# Editing a minibinder against F(420)H(2) dehydrogenase subunit C

The target is F(420)H(2) dehydrogenase subunit C from Candidatus Heimdallarchaeota.

Target sequence: MAAIEQEKTDLVEVLSSELDASITLKKERRMWVEIDSKKIVDVCLKALQLGFEHLSTISAVDWLEEGRFELVYHLWSYKYRTSLNIKTKIDRNKPSISSINSIWDTYAETCERECHELFGINFEGNSNLTPLFLEDWQGPPPFLKDFNWREYTLKEHYKEENPREQVYFEVKK

Starting binder: GESSGSLTIEELVELIMEPFKDYKNYEKTKEKLRLILEKFDEDEIENVKVFPIPTSPGKSILLVEVFLKNRGYGYIFLFLEKN

The predicted pose of the binder on its target:
């Protein structure tokens, strides 16, 4: 067994134990874990202490039919040269989660601000949730489930600035 | 349709983002989309519908609707900003 493969196996075992969760290793350098949203601050703090010092970003997916948002905290370790992606699901109807601004101060608040603006997710403890990109937007919040995105896009897309850009397009996998 | 050989996540991201190569934040937005889509196995995604939503002069939201073979669909929202 190569020393590199043993080191990665050891890291996965340590993380699984310390985070009390199953780690999925994908593509050699990408680890995934799903946790209860109430544990997000504790898990991120432990991950930092275990060498995941860099918050790359916070992302979200709206699983409308499941009634949930899925947040992903994308962490990176320069020491291990690998990512740890922490997934958590929150209730779409009252979307709230503790801020991680106690760990990655201003940058965490900026990432949370983006998710708040796009999805309406409340980050408890983040007092800086004012708009960043949509401050001059007069339409409904984009995450409203009764908003007809297709109809709105067709109505608003009356000139092409890029000849290949469409109102919408489909990519088959 | 043409479905000879499935796309990798990287190829899918390139196709989704290709119309937006001129945008100020193209590389940042493309990387964020890649990070989001990497959670899926290569064969989970059936197709993607992409809706550029203009919000104000020079600003749009990119709505990406991801359809899964065994699980329905999800929405991804990303910011787009023109030069």
């Amino acid at each position: 067994m190569a020393a590199i493969e043993q080191e990665k196996t050891d890291l996965v075992e340590v993380l699984s134990s310390e985070l009390d969760a199953s780690i999925t290793l994908k593509k050699e350098r990408r680890m995934w874990v799903e946790i209860d949203s109430k544990k997000i601050v504790d898990v991120c703090l432990k991950a930092l202490q275990l060498g995941f010092e860099h918050l790359s970003t916070i992302s979200a997916v709206d699983w409308l039919e499941e009634g949930r948002f899925e947040l992903v905290y994308h962490l990176w370790s320069y020491k291990y040269r690998t990512s740890l992606n922490i997934k958590t699901k929150i209730d779409r109807n009252k979307p709230s989660i503790s801020s991680i601004n106690s760990i990655w101060d201003t940058y965490a608040e900026t990432c949370e601000r983006e998710c708040h603006e796009l999805f309406g997710i409340n980050f408890e403890g983040n007092s800086n949730l004012t708009p960043l990109f949509l401050e001059d937007w007069q339409g409904p919040p984009p995450f409203l489930k009764d908003f007809n995105w297709r109809e709105y896009t067709l109505k608003e897309h009356y000139k092409e600035e890029n000849p290949r850009e469409q109102v919408y397009f489909e990519v088959k996998k | 349709g043409e479905s000879s050989g499935s796309l990798t996540i990287e190829e899918l991201v390139e196709l989704i983002m290709e119309p937006f190569k001129d945008y100020k934040n193209y590389e940042k937005t493309k990387e964020k989309l890649r990070l989001i889509l990497e959670k899926f196995d290569e064969d989970e995604i059936e197709n993607v519908k992409v809706f550029p939503i203009p919000t104000s002069p020079g600003k749009s939201i990119l709505l990406v609707e991801v359809f899964l073979k065994n699980r329905g669909y999800g929405y991804i929202f990303l910011f787009l900003e023109k030069n």

Every structure and binding effect here comes from a prediction model, so treat them as informed guesses, not measurements.

## The first strand

What do P54E and S56K do on the binder's first strand? Computed binding goes up, and this variant becomes the baseline. Lysine replaces serine's hydrogen bond to target D136 with a salt bridge, while position 54 only grazes the target before and after. The charge pairing may help, but the edits are not tested separately.

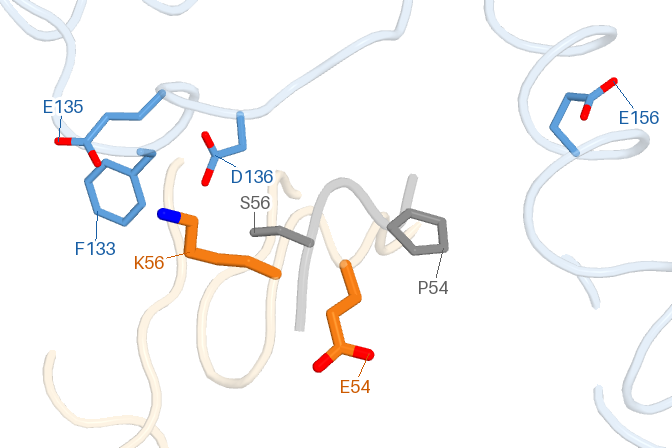
P54E and S56K near target F133, E135, D136 and E156, with old side chains gray, new ones orange and target residues blue. These views use one predicted model apiece and draw its polar contacts as dashes; the text counts only contacts that most of the models share.

## The second helix and the loops

How does the binder take F20Y, K32Q, L35F and K59H? Predicted binding is much weaker, with no reliable placement on the target. In the baseline, binder K32 pairs with target E114, a salt bridge that neutral glutamine cannot form. Binder F20, L35 and K59 rest against target F169, H74 and F133 respectively, so several sites change at once.

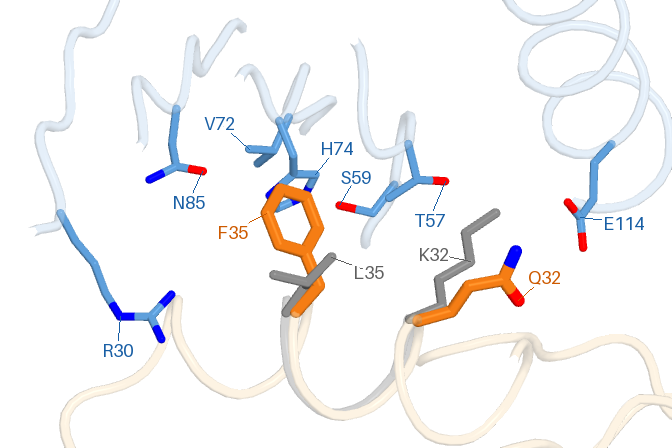
L35F and K32Q laid onto the earlier pose, near target S59, H74 and E114.

What about K32M, E46D and P52A? The variant comes out far behind in the prediction, again without a dependable pose. Methionine removes the charge facing target E114, a plausible cost. Binder E46 and P52 bond through their backbones to target K173 and Y158, making those edits harder to interpret.

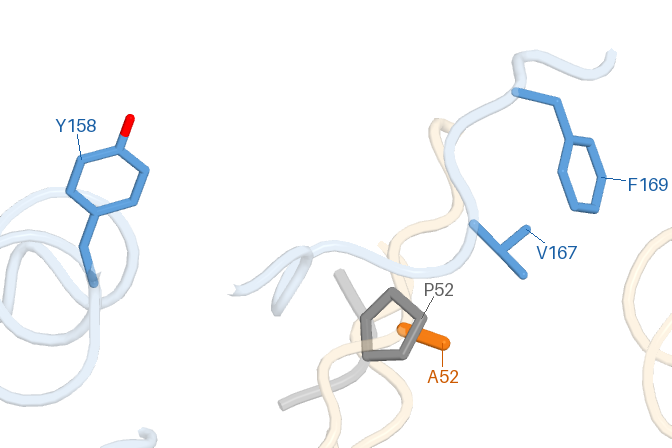
P52A near target Y158, V167 and F169.

Can two leucines turn polar, through L7Q and L35N? The pair is predicted to be very harmful, and the model cannot settle on a complex. Binder L7, in a loop, lies along target K173, and L35, on the second helix, meets target H74. Losing hydrophobic surface at either site could be responsible.

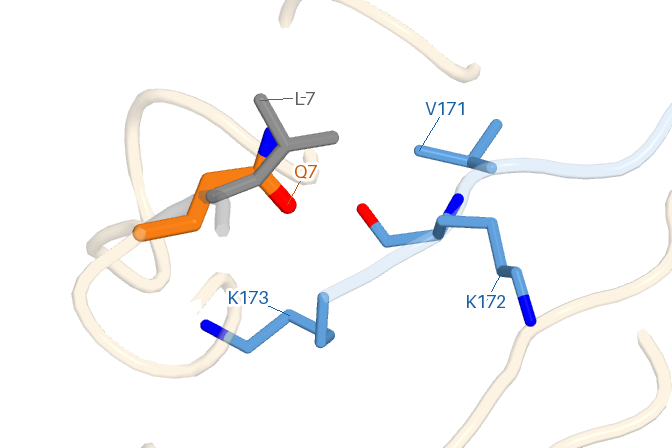
L7Q near target V171, K172 and K173.

What follows from I36G, E42M and G72H? Computed binding drops sharply, leaving the binder's position uncertain. Glycine removes the side chain touching target S59 and may loosen the helix, while methionine cannot keep binder E42's salt bridge to target K27. Binder G72 only skims target E65 in the baseline.

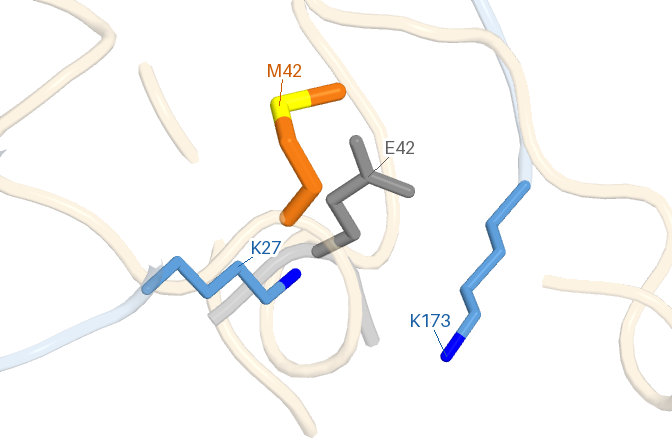
E42M near target K27 and K173.

## The face of the binder's sheet

Where do T8V, R34Y and F79M lead? Predicted binding is weaker. On the binder's third strand, methionine keeps phenylalanine's contacts with target E114, L118 and F133 but loses E117. Binder Y34 replaces a like-charge encounter with target R30 with a hydrogen bond, which looks favorable. However, V8 no longer brushes target K173, and binder L7, L12 and E46 also lose contacts there, which may outweigh that gain.

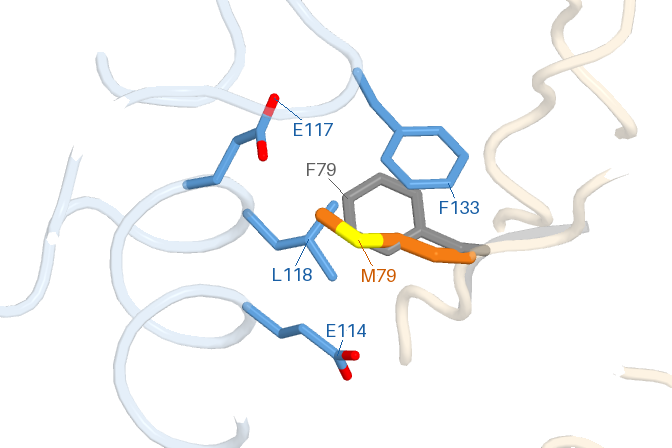
F79M among target E114, E117, L118 and F133.

How do K49M, L63I and E65M fare on the first two strands? Computed binding falls steeply. Binder I63 sits more snugly against target W149, and position 49 shifts from target E170 to Y168, escaping the like charge of R150. But the salt bridge from binder E65 to target R150 disappears, a possible source of the loss.

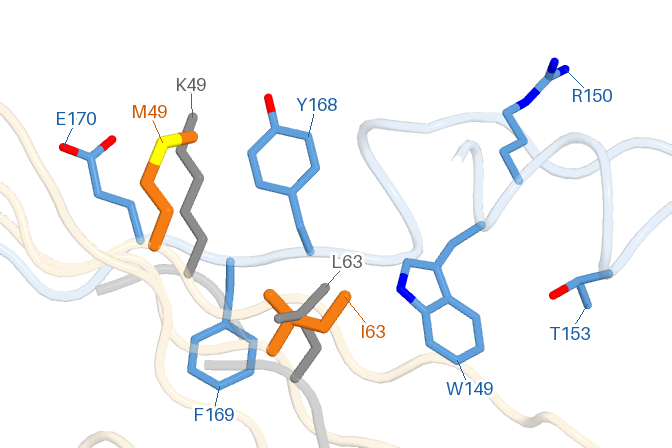
K49M and L63I near target W149, R150, Y168 and E170.

## The helices and the target's tail

What happens with L15K, K28R, E38Q and Y73P? This variant comes out ahead in the prediction and is the new baseline. On the second helix, R28 reaches a salt bridge with target E114 that lysine did not hold, and Q38 trades a salt bridge with target R30 for a hydrogen bond and close contact. Binder K15 still touches target V171, and P73 stays peripheral. Binder L7, I9 and E42 also gain contacts with target K173, so the benefit may be spread out.

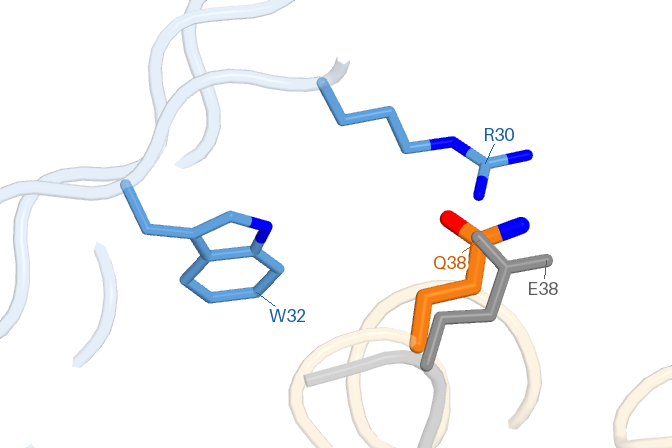
E38Q beside target R30 and W32.

Do S6G, K56G, F77Y and F79P change the picture? They are predicted to be harmless but no help, so the baseline stays. Binder Y77 adds a hydrogen bond to target D62, P79 loses target E117 and L118, and position 6 remains marginal. G56 gives up the bridge to target D136, suggesting that it is dispensable or compensated here.

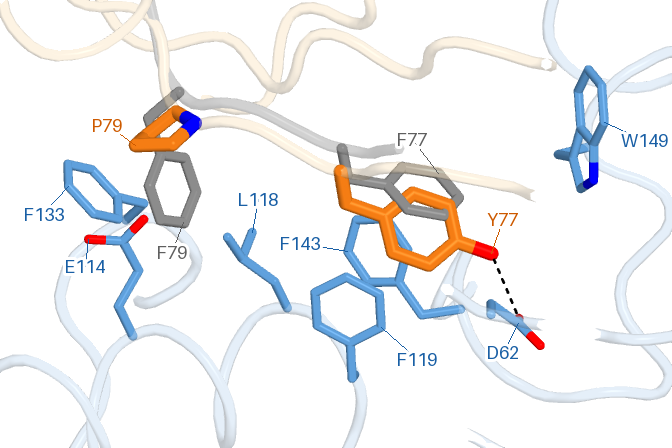
F77Y and F79P near target D62, E114, L118, F119 and F133.

Is there room for the aromatic rings of I16F and E42Y? Predicted binding is far weaker, and the binder shifts position. F16 leans on target F169 and Y42 reaches target V171 and K172, but the salt bridges from position 42 to target K27 and K173 vanish. Binder L7 also lets go of target K173. The new contacts apparently cannot replace this anchoring.

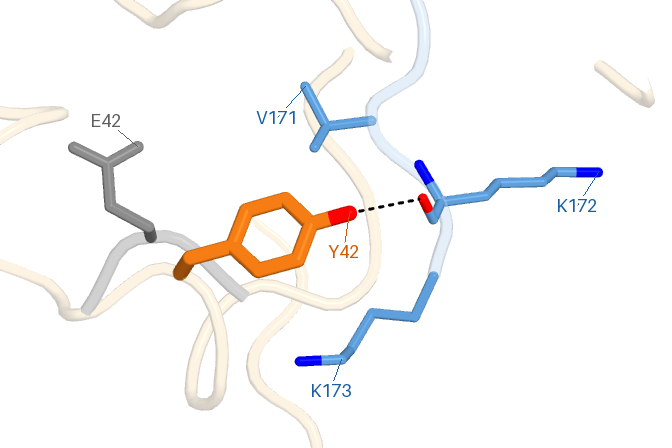
E42Y near target V171, K172 and K173, with the old binder laid onto the new pose.

## Around target H74 and W63

What does L35N do alongside P73R? Computed binding goes down a long way. Asparagine still touches target H74, though with a more polar side chain. Binder R73 brings positive charge near target R150, and neighboring binder R71 loses target W63 and E66. Either edit could be the cause.

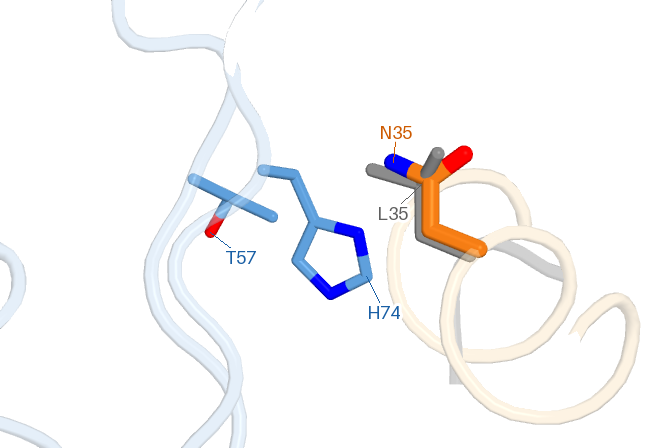
L35N beside target T57 and H74.

Are L7F, K32R and R71K, which keep each residue's character, interchangeable with the originals? Together they come out behind in the prediction. Binder R32 keeps the bridge to target E114 and adds a hydrogen bond to T57, while K71 retains target W63 and E66. F7 spreads along the target's tail but loses its backbone bonds to K173, and binder I9, L12 and E42 lose contacts there too. That loosening may explain the decline.

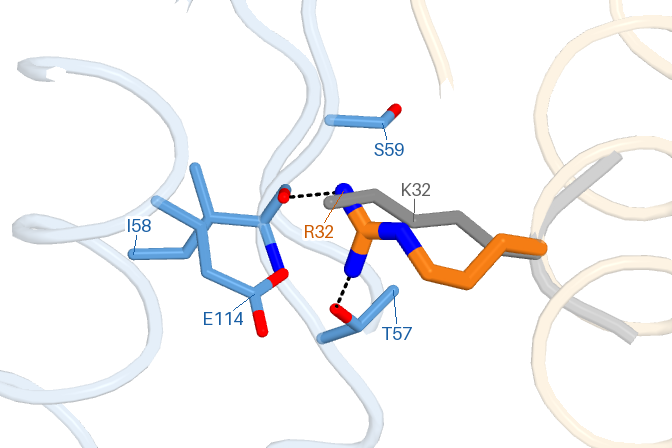
K32R near target T57, I58, S59 and E114.

## The strands and the patch at target L118

What comes of E46L, T55V and F77L? Predicted binding is stronger, and all three edits join the baseline. Valine, more hydrophobic than threonine, adds target W137 to the contact with L134. Binder L77 keeps target L118 and F119 while exchanging W149 for R150, and L46 preserves the backbone pairing with target K173. A better nonpolar fit is plausible, though no single edit can be credited.

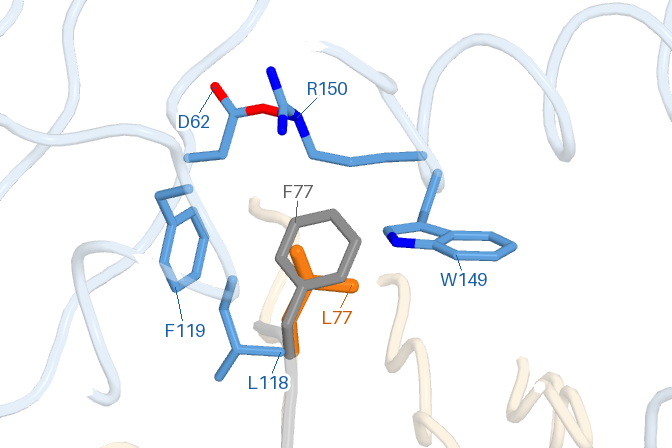
F77L among target L118, F119, W149 and R150.

And I9E, V48M, K56W and L77I? Computed binding holds about steady, and the baseline stands. Binder E9 leaves target K173 for a salt bridge with R30, and W56 moves from target L134 and D136 to W137 and H157. M48 keeps its backbone bond to target V171, while I77 still meets target L118 and F119. Gains and losses may cancel.

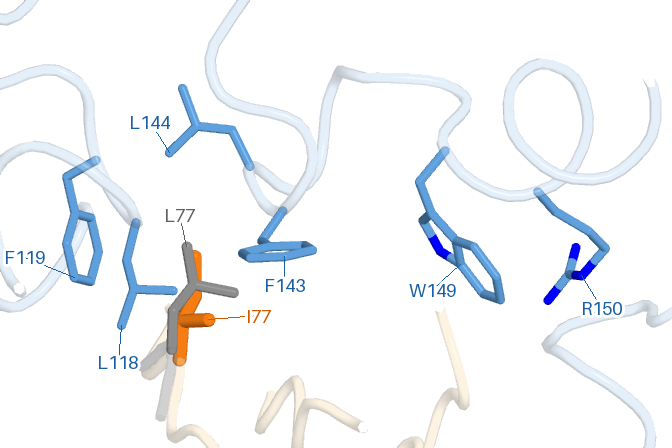
L77I near target L118, F119, F143 and R150.

## The edges of the interface

What is the effect of L35D and R71P? They are predicted to be severely harmful, and no trustworthy pose emerges. Aspartate puts a charge where leucine met target H74. Proline cannot reproduce arginine's salt bridge to target E66 and has little reach toward W63. Both are credible costs.

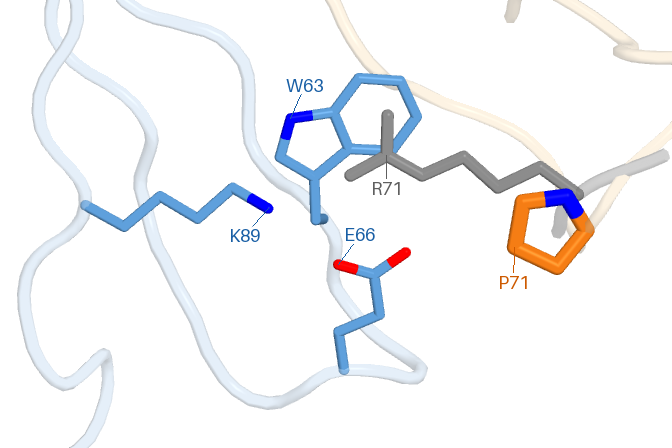
R71P laid onto the earlier pose, near target W63, E66 and K89.

How about N47S with F79P? Predicted binding hardly moves, so neither is kept. Serine maintains asparagine's hydrogen bond to target E170. Proline again holds target E114 and F133 while giving up E117 and L118, suggesting that binder position 79 can do without an aromatic ring.

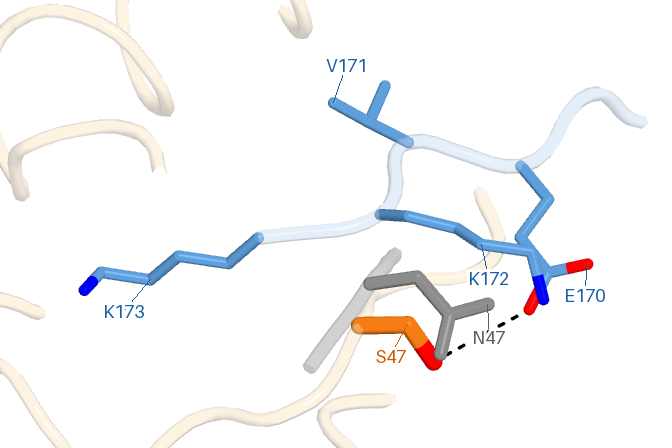
N47S beside target E170, V171, K172 and K173.

What if K39E reverses a charge while E81I removes one? The variant comes out level in the prediction and is not adopted. Binder position 39 leaves target K26, W32 and E70 for a hydrogen bond to N85 and a salt bridge to K87, while I81 settles against target F133. With both charges available nearby on the target, position 39 seems able to switch partners.

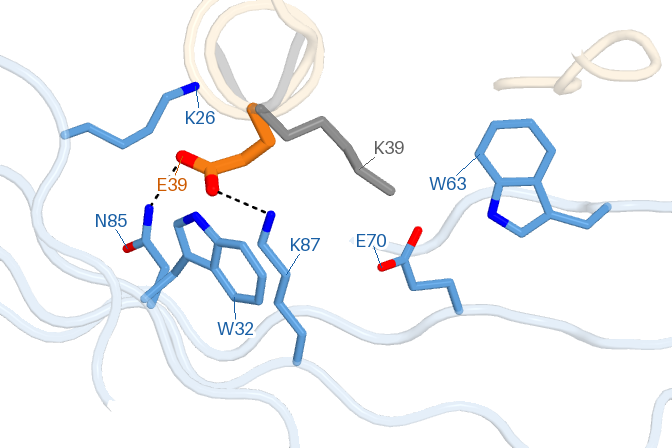
K39E among target K26, W32, E70, N85 and K87.

## What the target asks of a binder

The best design carries L15K, K28R, E38Q, E46L, P54E, T55V, S56K, Y73P and F77L. It comes out far ahead of the start in the prediction, with a confidently modelled interface.

Final binder: GESSGSLTIEELVEKIMEPFKDYKNYERTKEKLRLILQKFDEDEILNVKVFPIEVKPGKSILLVEVFLKNRGPGYILLFLEKN

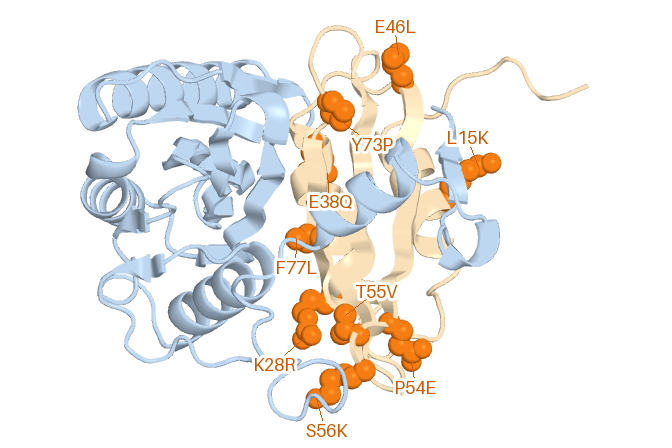
The whole final complex, with the target pale blue, the binder pale orange and side chains that differ from the start as orange spheres.

The predictions favor a firm hold on the target's tail. Binder positions 46, 48 and 50 pair backbones with target K173, V171 and F169, supported by hydrophobic L7, L12 and F20. On the sheet, they favor nonpolar side chains at binder 55, 61 and 77 against target L118, F119, L134 and W137.

They also favor keeping leucine at binder 35, positive charges at 32 and 71 for target E114 and E66, and acids at 42 and 65 for target K27 and R150. Binder positions 39, 47 and 56 look more flexible.

Changes to avoid in these models include polar replacements for binder L35, loss of charge at binder 32 or 42, and edits that loosen the hold on target K173. Because every variant combines edits, these preferences remain inferences about individual positions.